Student: The target is a competence protein from Bacillaceae, with this sequence: MKRHEVARHVDQFVLSGVAFLPENVPEVGEQLHLLMEDGRVTTLSVHVNRFLRAIAFYFGTDVSALRHRYGPAIGRKQLIPLPFTGDWVMVPLKVRNPIGRQPVYGWFVAQHICRMEPAAPQQTRVELNGKHVVTVLHSFHFCQAQMRHVRLVRDYYAEIHYARRLPLVMEPGIPYDV

The starting minibinder is: MSESERIEARRREIAELLESVLDAAADQGRDKARVRELMNAARAARFRGDREGLARVAEEARRLLRELERSR

Structure prediction before any mutation:
């Protein structure tokens, strides 16, 4: 898939996307499903990690840099929620069992996760805006912890990017409006 | 309806407006930088709970859509 075609789909996804998932489609091969807030599903011939990097490029950042910054905040080296803005956090959740080197994680926009319910001991149903339902291969307890990690990375993002309330320069002769 | 539900509904409205702007800009081969700026402003306003900020972004998105439609 050409770079400008990927960029066009990134533009649409950052406006109204809720999740993207890798899937092997019979007779077609590896595909990426973009789940949209209005219920549409768009299918692309692009690797999930290439799409994630294209999103990072859209926001002027880097996936590895985000993992490096936010992993320690939650005590993890893997499965790290990535805050692209304070309001837009992508959550990795396992959607298929690994076969060889194929990717196994789907990426979910945290703000579009409506509900999670246990489905089996190691499976959780994730309900998203647009009436999408995705079963992830994690326990319900793990998914709840993942959502707590989302809150932690949002708080750290806000601390880094918004925490400077107002450094007052208290020097003689500098007037202040009260 | 809670304040956060009202804010989310307004964000959703802005996303729909900006999809229309994006489509119109693409049809005319126009630059998309303003769409990105407006969506970033909407997300910042949503994060702060700033309803007035969301209203301003919606109005600017409508203005931009009208401008692009006149250029057809």
């Amino acid at each position: 898939m050409k770079r400008h075609e990927v960029a066009r789909h990134v533009d649409q996804f950052v406006l109204s996307g809720v999740a993207f998932l890798p899937e092997n489609v019979p007779e077609v091969g590896e595909q990426l499903h973009l789940l949209m807030e209005d219920g549409r599903v768009t299918t692309l011939s692009v690797h999930v990690n290439r799409f994630l990097r294209a999103i990072a490029f859209y926001f002027g950042t880097d996936v590895s840099a985000l993992r490096h910054r936010y992993g320690p905040a939650i005590g993890r080296k893997q499965l790290i929620p990535l805050p692209f803005t304070g309001d837009w956090v992508m959550v990795p959740l396992k959607v298929r069992n690994p076969i060889g080197r194929q990717p196994v994680y789907g990426w979910f926009v945290a703000q579009h996760i409506c509900r999670m319910e246990p489905a089996a001991p190691q499976q959780t149903r994730v309900e998203l805006n647009g009436k999408h339902v995705v079963t992830v291969l994690h326990s319900f307890h793990f998914c709840q912890a993942q959502m707590r990690h989302v809150r932690l990375v949002r708080d750290y993002y806000a601390e880094i990017h918004y925490a400077r309330r107002l450094p007052l320069v208290m020097e003689p002769g500098i007037p202040y409006d009260v | 309806m809670s304040e956060s539900e009202r804010i989310e509904a307004r964000r959703r409205e802005i996303a729909e407006l900006l999809e229309s702007v994006l489509d119109a800009a693409a049809d005319q081969g126009r630059d998309k930088a303003r769409v990105r700026e407006l969506m970033n402003a909407a997300r910042a306003a949503r994060f702060r709970g700033d309803r007035e900020g969301l209203a301003r972004v919606a109005e600017e998105a409508r203005r931009l859509l009208r401008e692009l439609e006149r250029s057809r």

Tutor: All structures and binding outcomes here are computed predictions, not measurements.

Student: Does the L22M candidate lose affinity for the target?

Tutor: Yes, predicted affinity falls. The binder's Leu22 rests against target Asp11 and Leu15, while methionine yields no reliable pose. Branched leucine may fit better than a longer, flexible chain. The starting design remains our reference, the best so far.

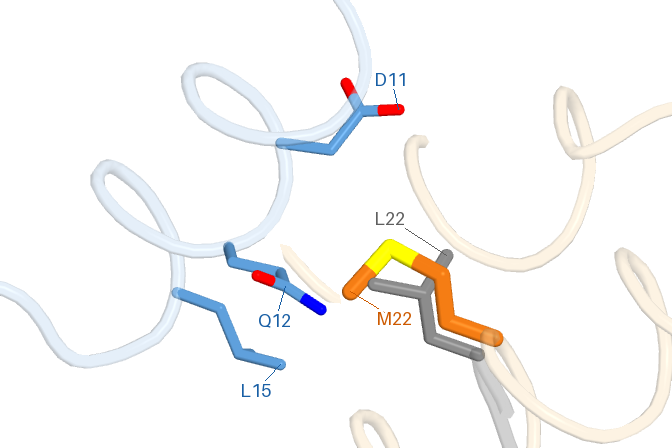
L22M near target Asp11, Gln12 and Leu15, with the old side chain gray, the new one orange and target residues blue. Throughout, dashed lines are the polar contacts of just the one model drawn; some don't hold up in repeat predictions, and the text doesn't count them.

Student: How would R36H change the interaction?

Tutor: It is predicted to strengthen it, making this the reference. The binder's Arg36 forms a salt bridge with target Asp11 and touches Tyr58. Histidine hydrogen-bonds to Asp11 and lies against both, so its compact ring may fit more snugly. Binder Met39 also gains contact with Tyr58.

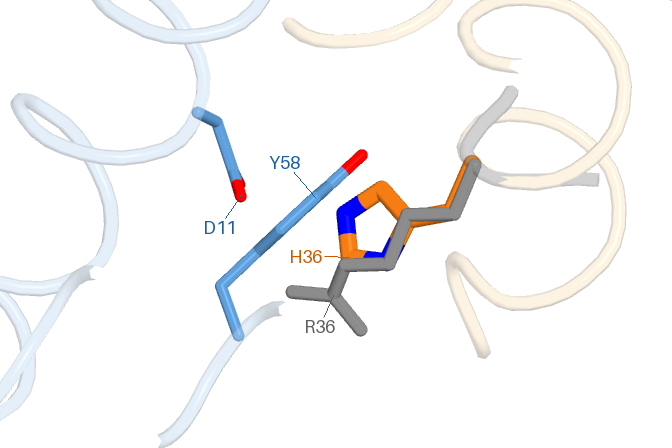
R36H beside target Asp11 and Tyr58.

Student: Does R43L disrupt association?

Tutor: Yes, modelled association suffers severely. The binder's Arg43 lies against target Phe59, Asp87 and Trp88, pairing with Asp87's charge. Leucine gives no dependable pose, perhaps for lack of reach and charge.

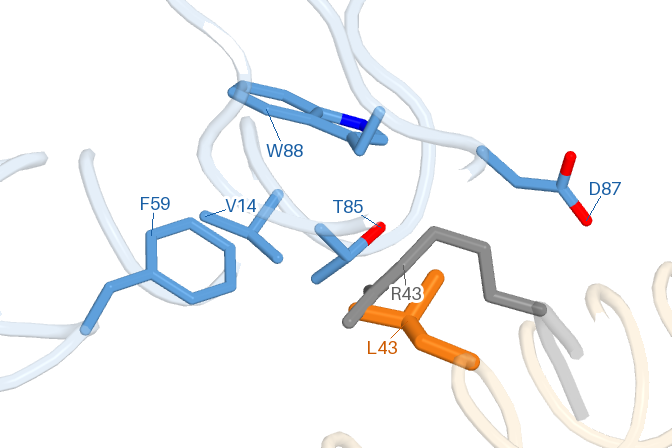
R43L among target Val14, Phe59, Thr85, Asp87 and Trp88.

Student: Is binding lost with D23I+K32T?

Tutor: Yes, predicted binding declines sharply, and the binder's placement becomes uncertain. The replacements remove salt bridges from binder Asp23 to target Arg8 and from binder Lys32 to target Asp11. Either or both could be responsible.

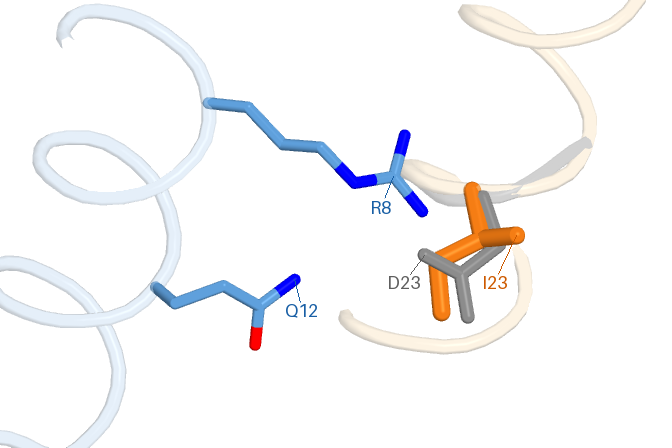
D23I laid onto the earlier pose, near target Arg8 and Gln12.

Student: Does the R11Y candidate lose affinity?

Tutor: No, it gains greatly in predicted affinity and becomes the reference. The binder's Arg11 pairs with target Glu37, whereas tyrosine hydrogen-bonds to the backbone of target Leu15, possibly a more precise anchor. Binder Asn40 also gains a hydrogen bond to target Tyr58, and binder Arg43 trades target Asp87 and Trp88 for Val14.

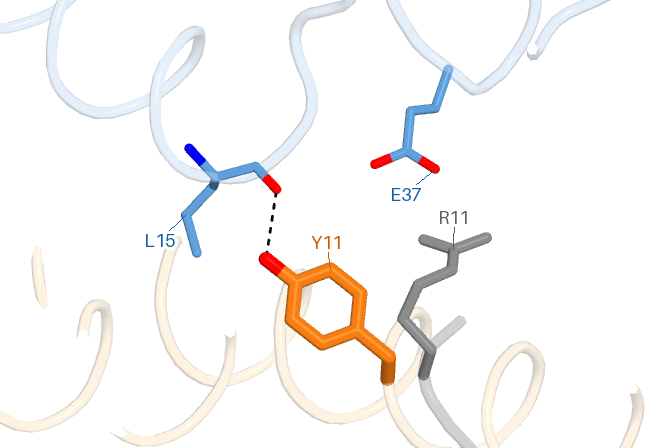
R11Y beside target Leu15 and Glu37.

Student: How would H36F+R46K change the interaction?

Tutor: It is expected to weaken it greatly, and no trustworthy pose emerges. Phenylalanine cannot make binder His36's hydrogen bond to target Asp11, and lysine may not reproduce binder Arg46's salt bridge to target Glu37. Their effects cannot be separated.

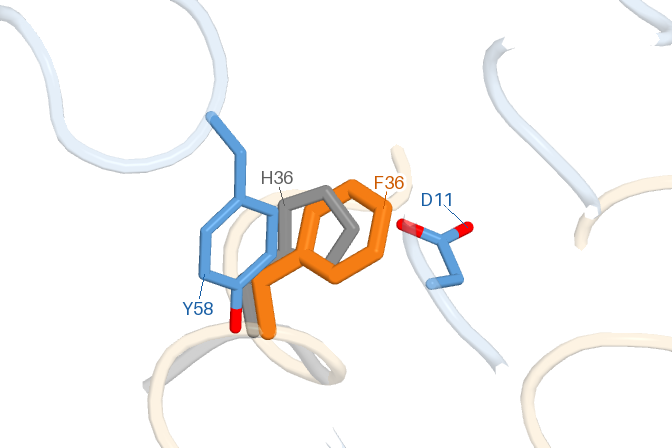
H36F laid onto the earlier pose, near target Asp11 and Tyr58.

Student: Does V35I disrupt association?

Tutor: No, predicted association is essentially unaffected. Neither side chain makes lasting target contact from this spot on the binder's second helix, and the reference keeps valine.

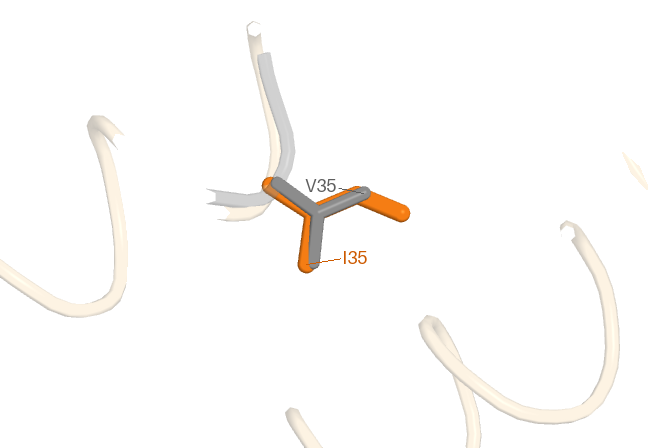
V35I, with no target residue close enough to draw.

Student: Is binding lost with A26Y+E37R?

Tutor: No, predicted binding improves, and both replacements join the reference. Where binder Ala26 makes no stable contact, tyrosine lies along target Ala7, Arg8 and Asp11, hydrogen-bonding to Asp11 and the backbone of the other two. Binder Glu19 and Asp27 gain salt bridges to target Arg40 and Arg8, respectively, while binder Lys32 loses its own. Binder position 37 stays out of contact, so tyrosine is the likelier contributor, though this pair cannot establish that.

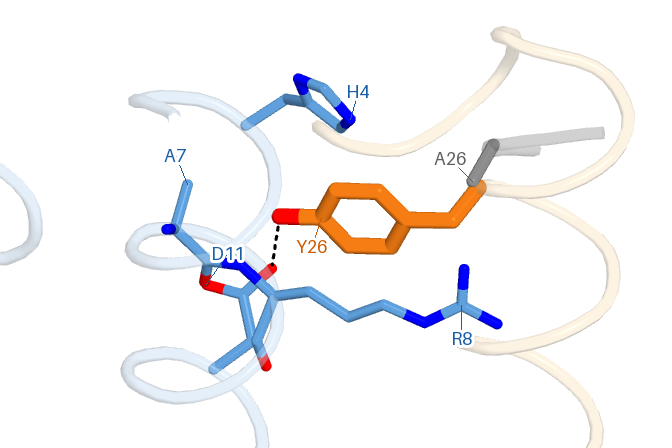
A26Y beside target His4, Ala7, Arg8 and Asp11.

Student: Does the L18M+R46M candidate lose affinity?

Tutor: Yes, computed affinity drops, and the binder sits differently. Its Leu18 contact with target Leu15 and Arg46 salt bridge with target Glu37 give way to Met18 grazing target Ile99 and Met46 resting on target Asn97. Either replacement might drive the move.

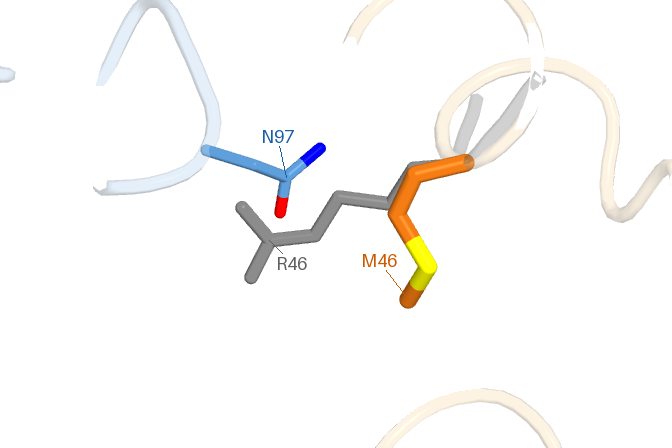
R46M near target Asn97, with the old binder laid onto the new pose.

Student: How would E19Q+A44S change the interaction?

Tutor: By prediction, it likely wouldn't, so the reference stands. Binder position 19 exchanges its salt bridge with target Arg40 for packing against Gln12. Binder Ser44 brushes target Asp87, where alanine has no lasting contact, and binder Phe47 reaches target Arg154.

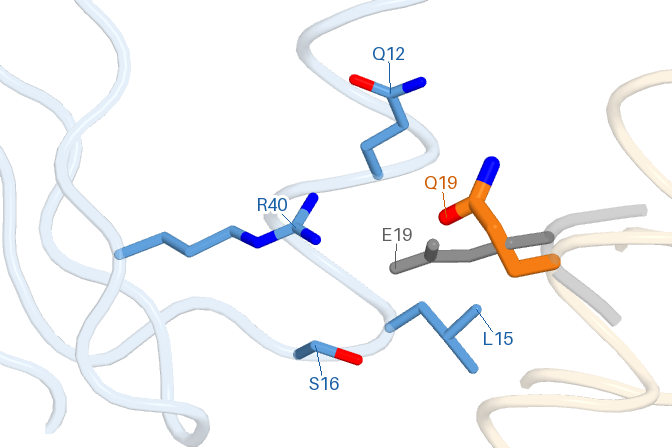
E19Q near target Gln12, Leu15, Ser16 and Arg40.

Student: Does E19Q alone disrupt association?

Tutor: No, modelled association is about the same. Glutamine only skims target Gln12 and Leu15, suggesting that the Arg40 salt bridge is dispensable even without A44S. The reference retains Glu19.

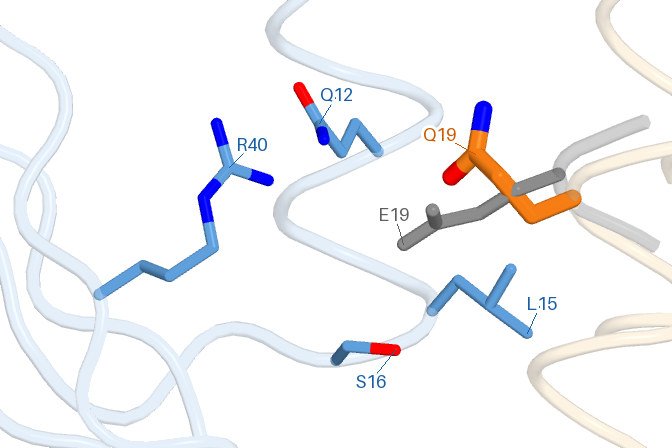
E19Q alone, with target Gln12, Leu15, Ser16 and Arg40.

Student: Is binding lost with V21A?

Tutor: No, predicted binding is preserved. Neither residue steadily engages the target from this position on the binder's first helix, and valine stays.

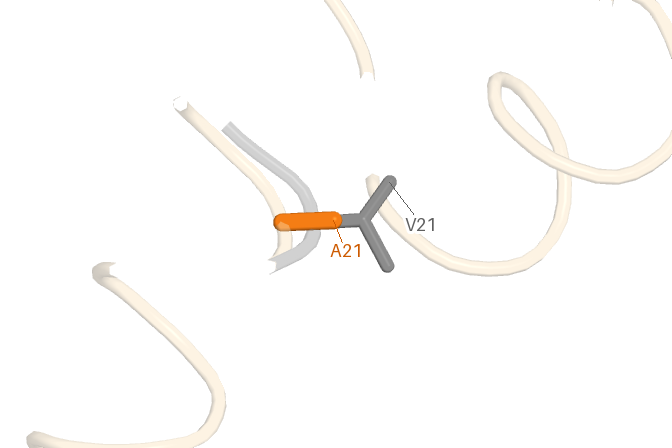
V21A, with no target residue within drawing range.

Student: Does the H36R candidate lose affinity?

Tutor: No, expected affinity is preserved. Arginine keeps the packing against target Asp11 and Tyr58 and swaps histidine's hydrogen bond for a salt bridge to Asp11. Histidine stays, but its earlier advantage may depend on the surroundings, which now include binder Tyr26 on Asp11.

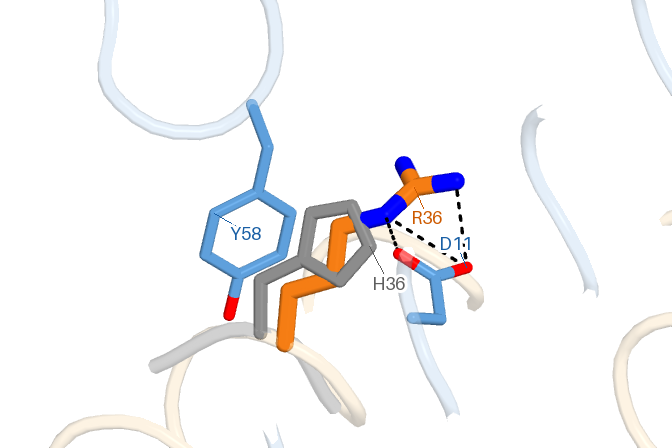
H36R beside target Asp11 and Tyr58.

Student: How would R6E change the interaction?

Tutor: It is predicted to make little difference and is not kept. The charge reverses on the binder's first helix, where neither residue has a consistent target partner.

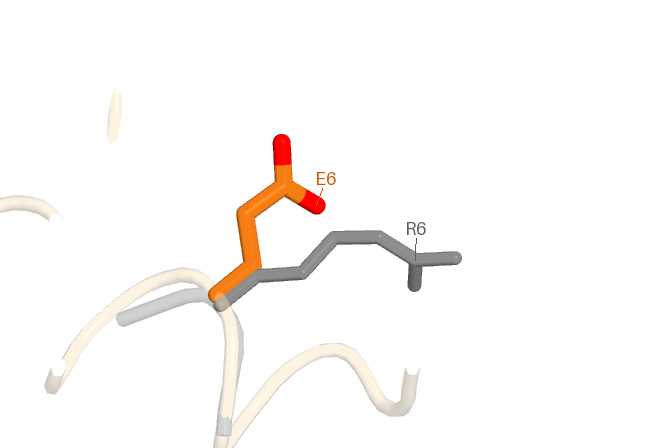
R6E, with no target residue near enough to show.

Student: Does Y26I disrupt association?

Tutor: Yes, predicted association is badly disrupted. Binder Tyr26's packing and hydrogen bonds at target Ala7, Arg8 and Asp11 shrink to a glancing contact with Arg8. The pose shifts, and binder Glu19 and Asp27 lose their salt bridges. A hydrophobic side chain apparently isn't enough without tyrosine's reach or hydroxyl.

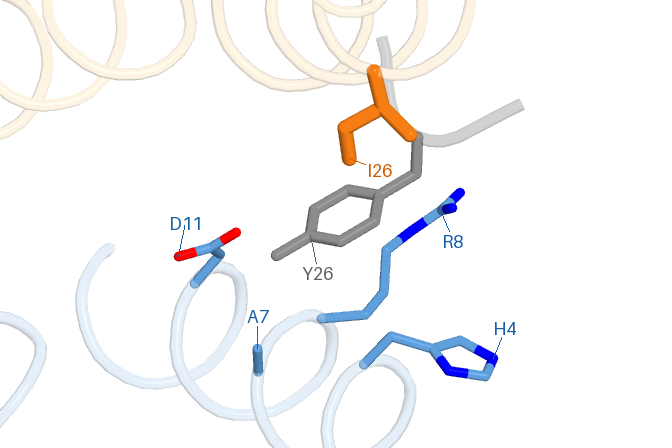
Y26I beside target His4, Ala7, Arg8 and Asp11.

Student: Is binding lost with S4R+R34E?

Tutor: No, computed binding is preserved. Neither binder position holds a target contact before or after, and the reference is unchanged.

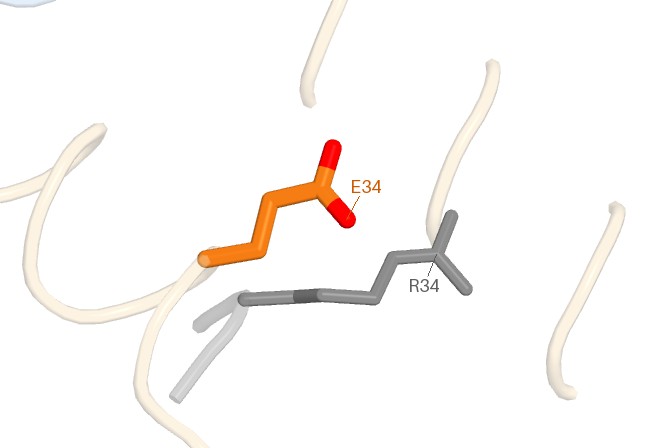
R34E, with no target residue close enough to draw.

Student: Which design is best overall?

Tutor: The one carrying R11Y+A26Y+R36H+E37R, with a confidently modelled interface and far better predicted binding than the start: MSESERIEARYREIAELLESVLDAAYDQGRDKARVHRLMNAARAARFRGDREGLARVAEEARRLLRELERSR

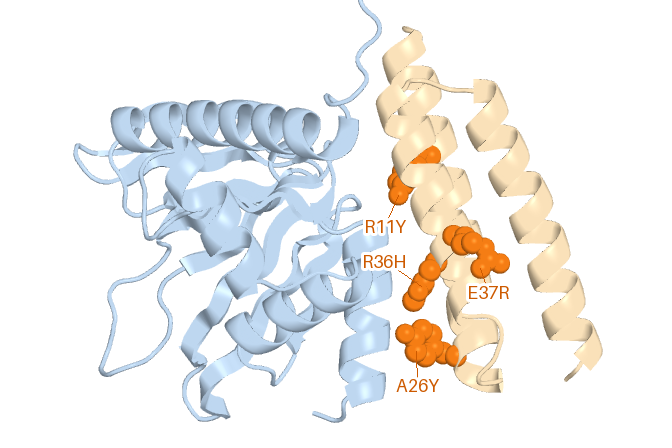
The final complex, with the target pale blue, the binder pale orange and side chains that differ from the start as orange spheres.

Student: What does this target want from a binder?

Tutor: The predictions favor rings that also hydrogen-bond: binder Tyr11 at the backbone of target Leu15, and binder Tyr26 along the target helix bearing Ala7, Arg8 and Asp11. At binder position 36, they favor a polar side chain that engages target Asp11 and lies against Tyr58, either histidine or, in the final setting, arginine. Binder Leu18, Leu22 and Met39 supply hydrophobic packing along that same helix, while the long Arg43 reaches target Val14 and Phe59.

Binder Glu19's salt bridge appears optional, and replacements confined to positions away from the target change little. The paired replacements that remove Asp23 and Lys32, His36 and Arg46, or Leu18 and Arg46 all lower predicted binding, though individual blame is unresolved. The clearest things to avoid in the binder are methionine at 22, isoleucine at 26 and leucine at 43.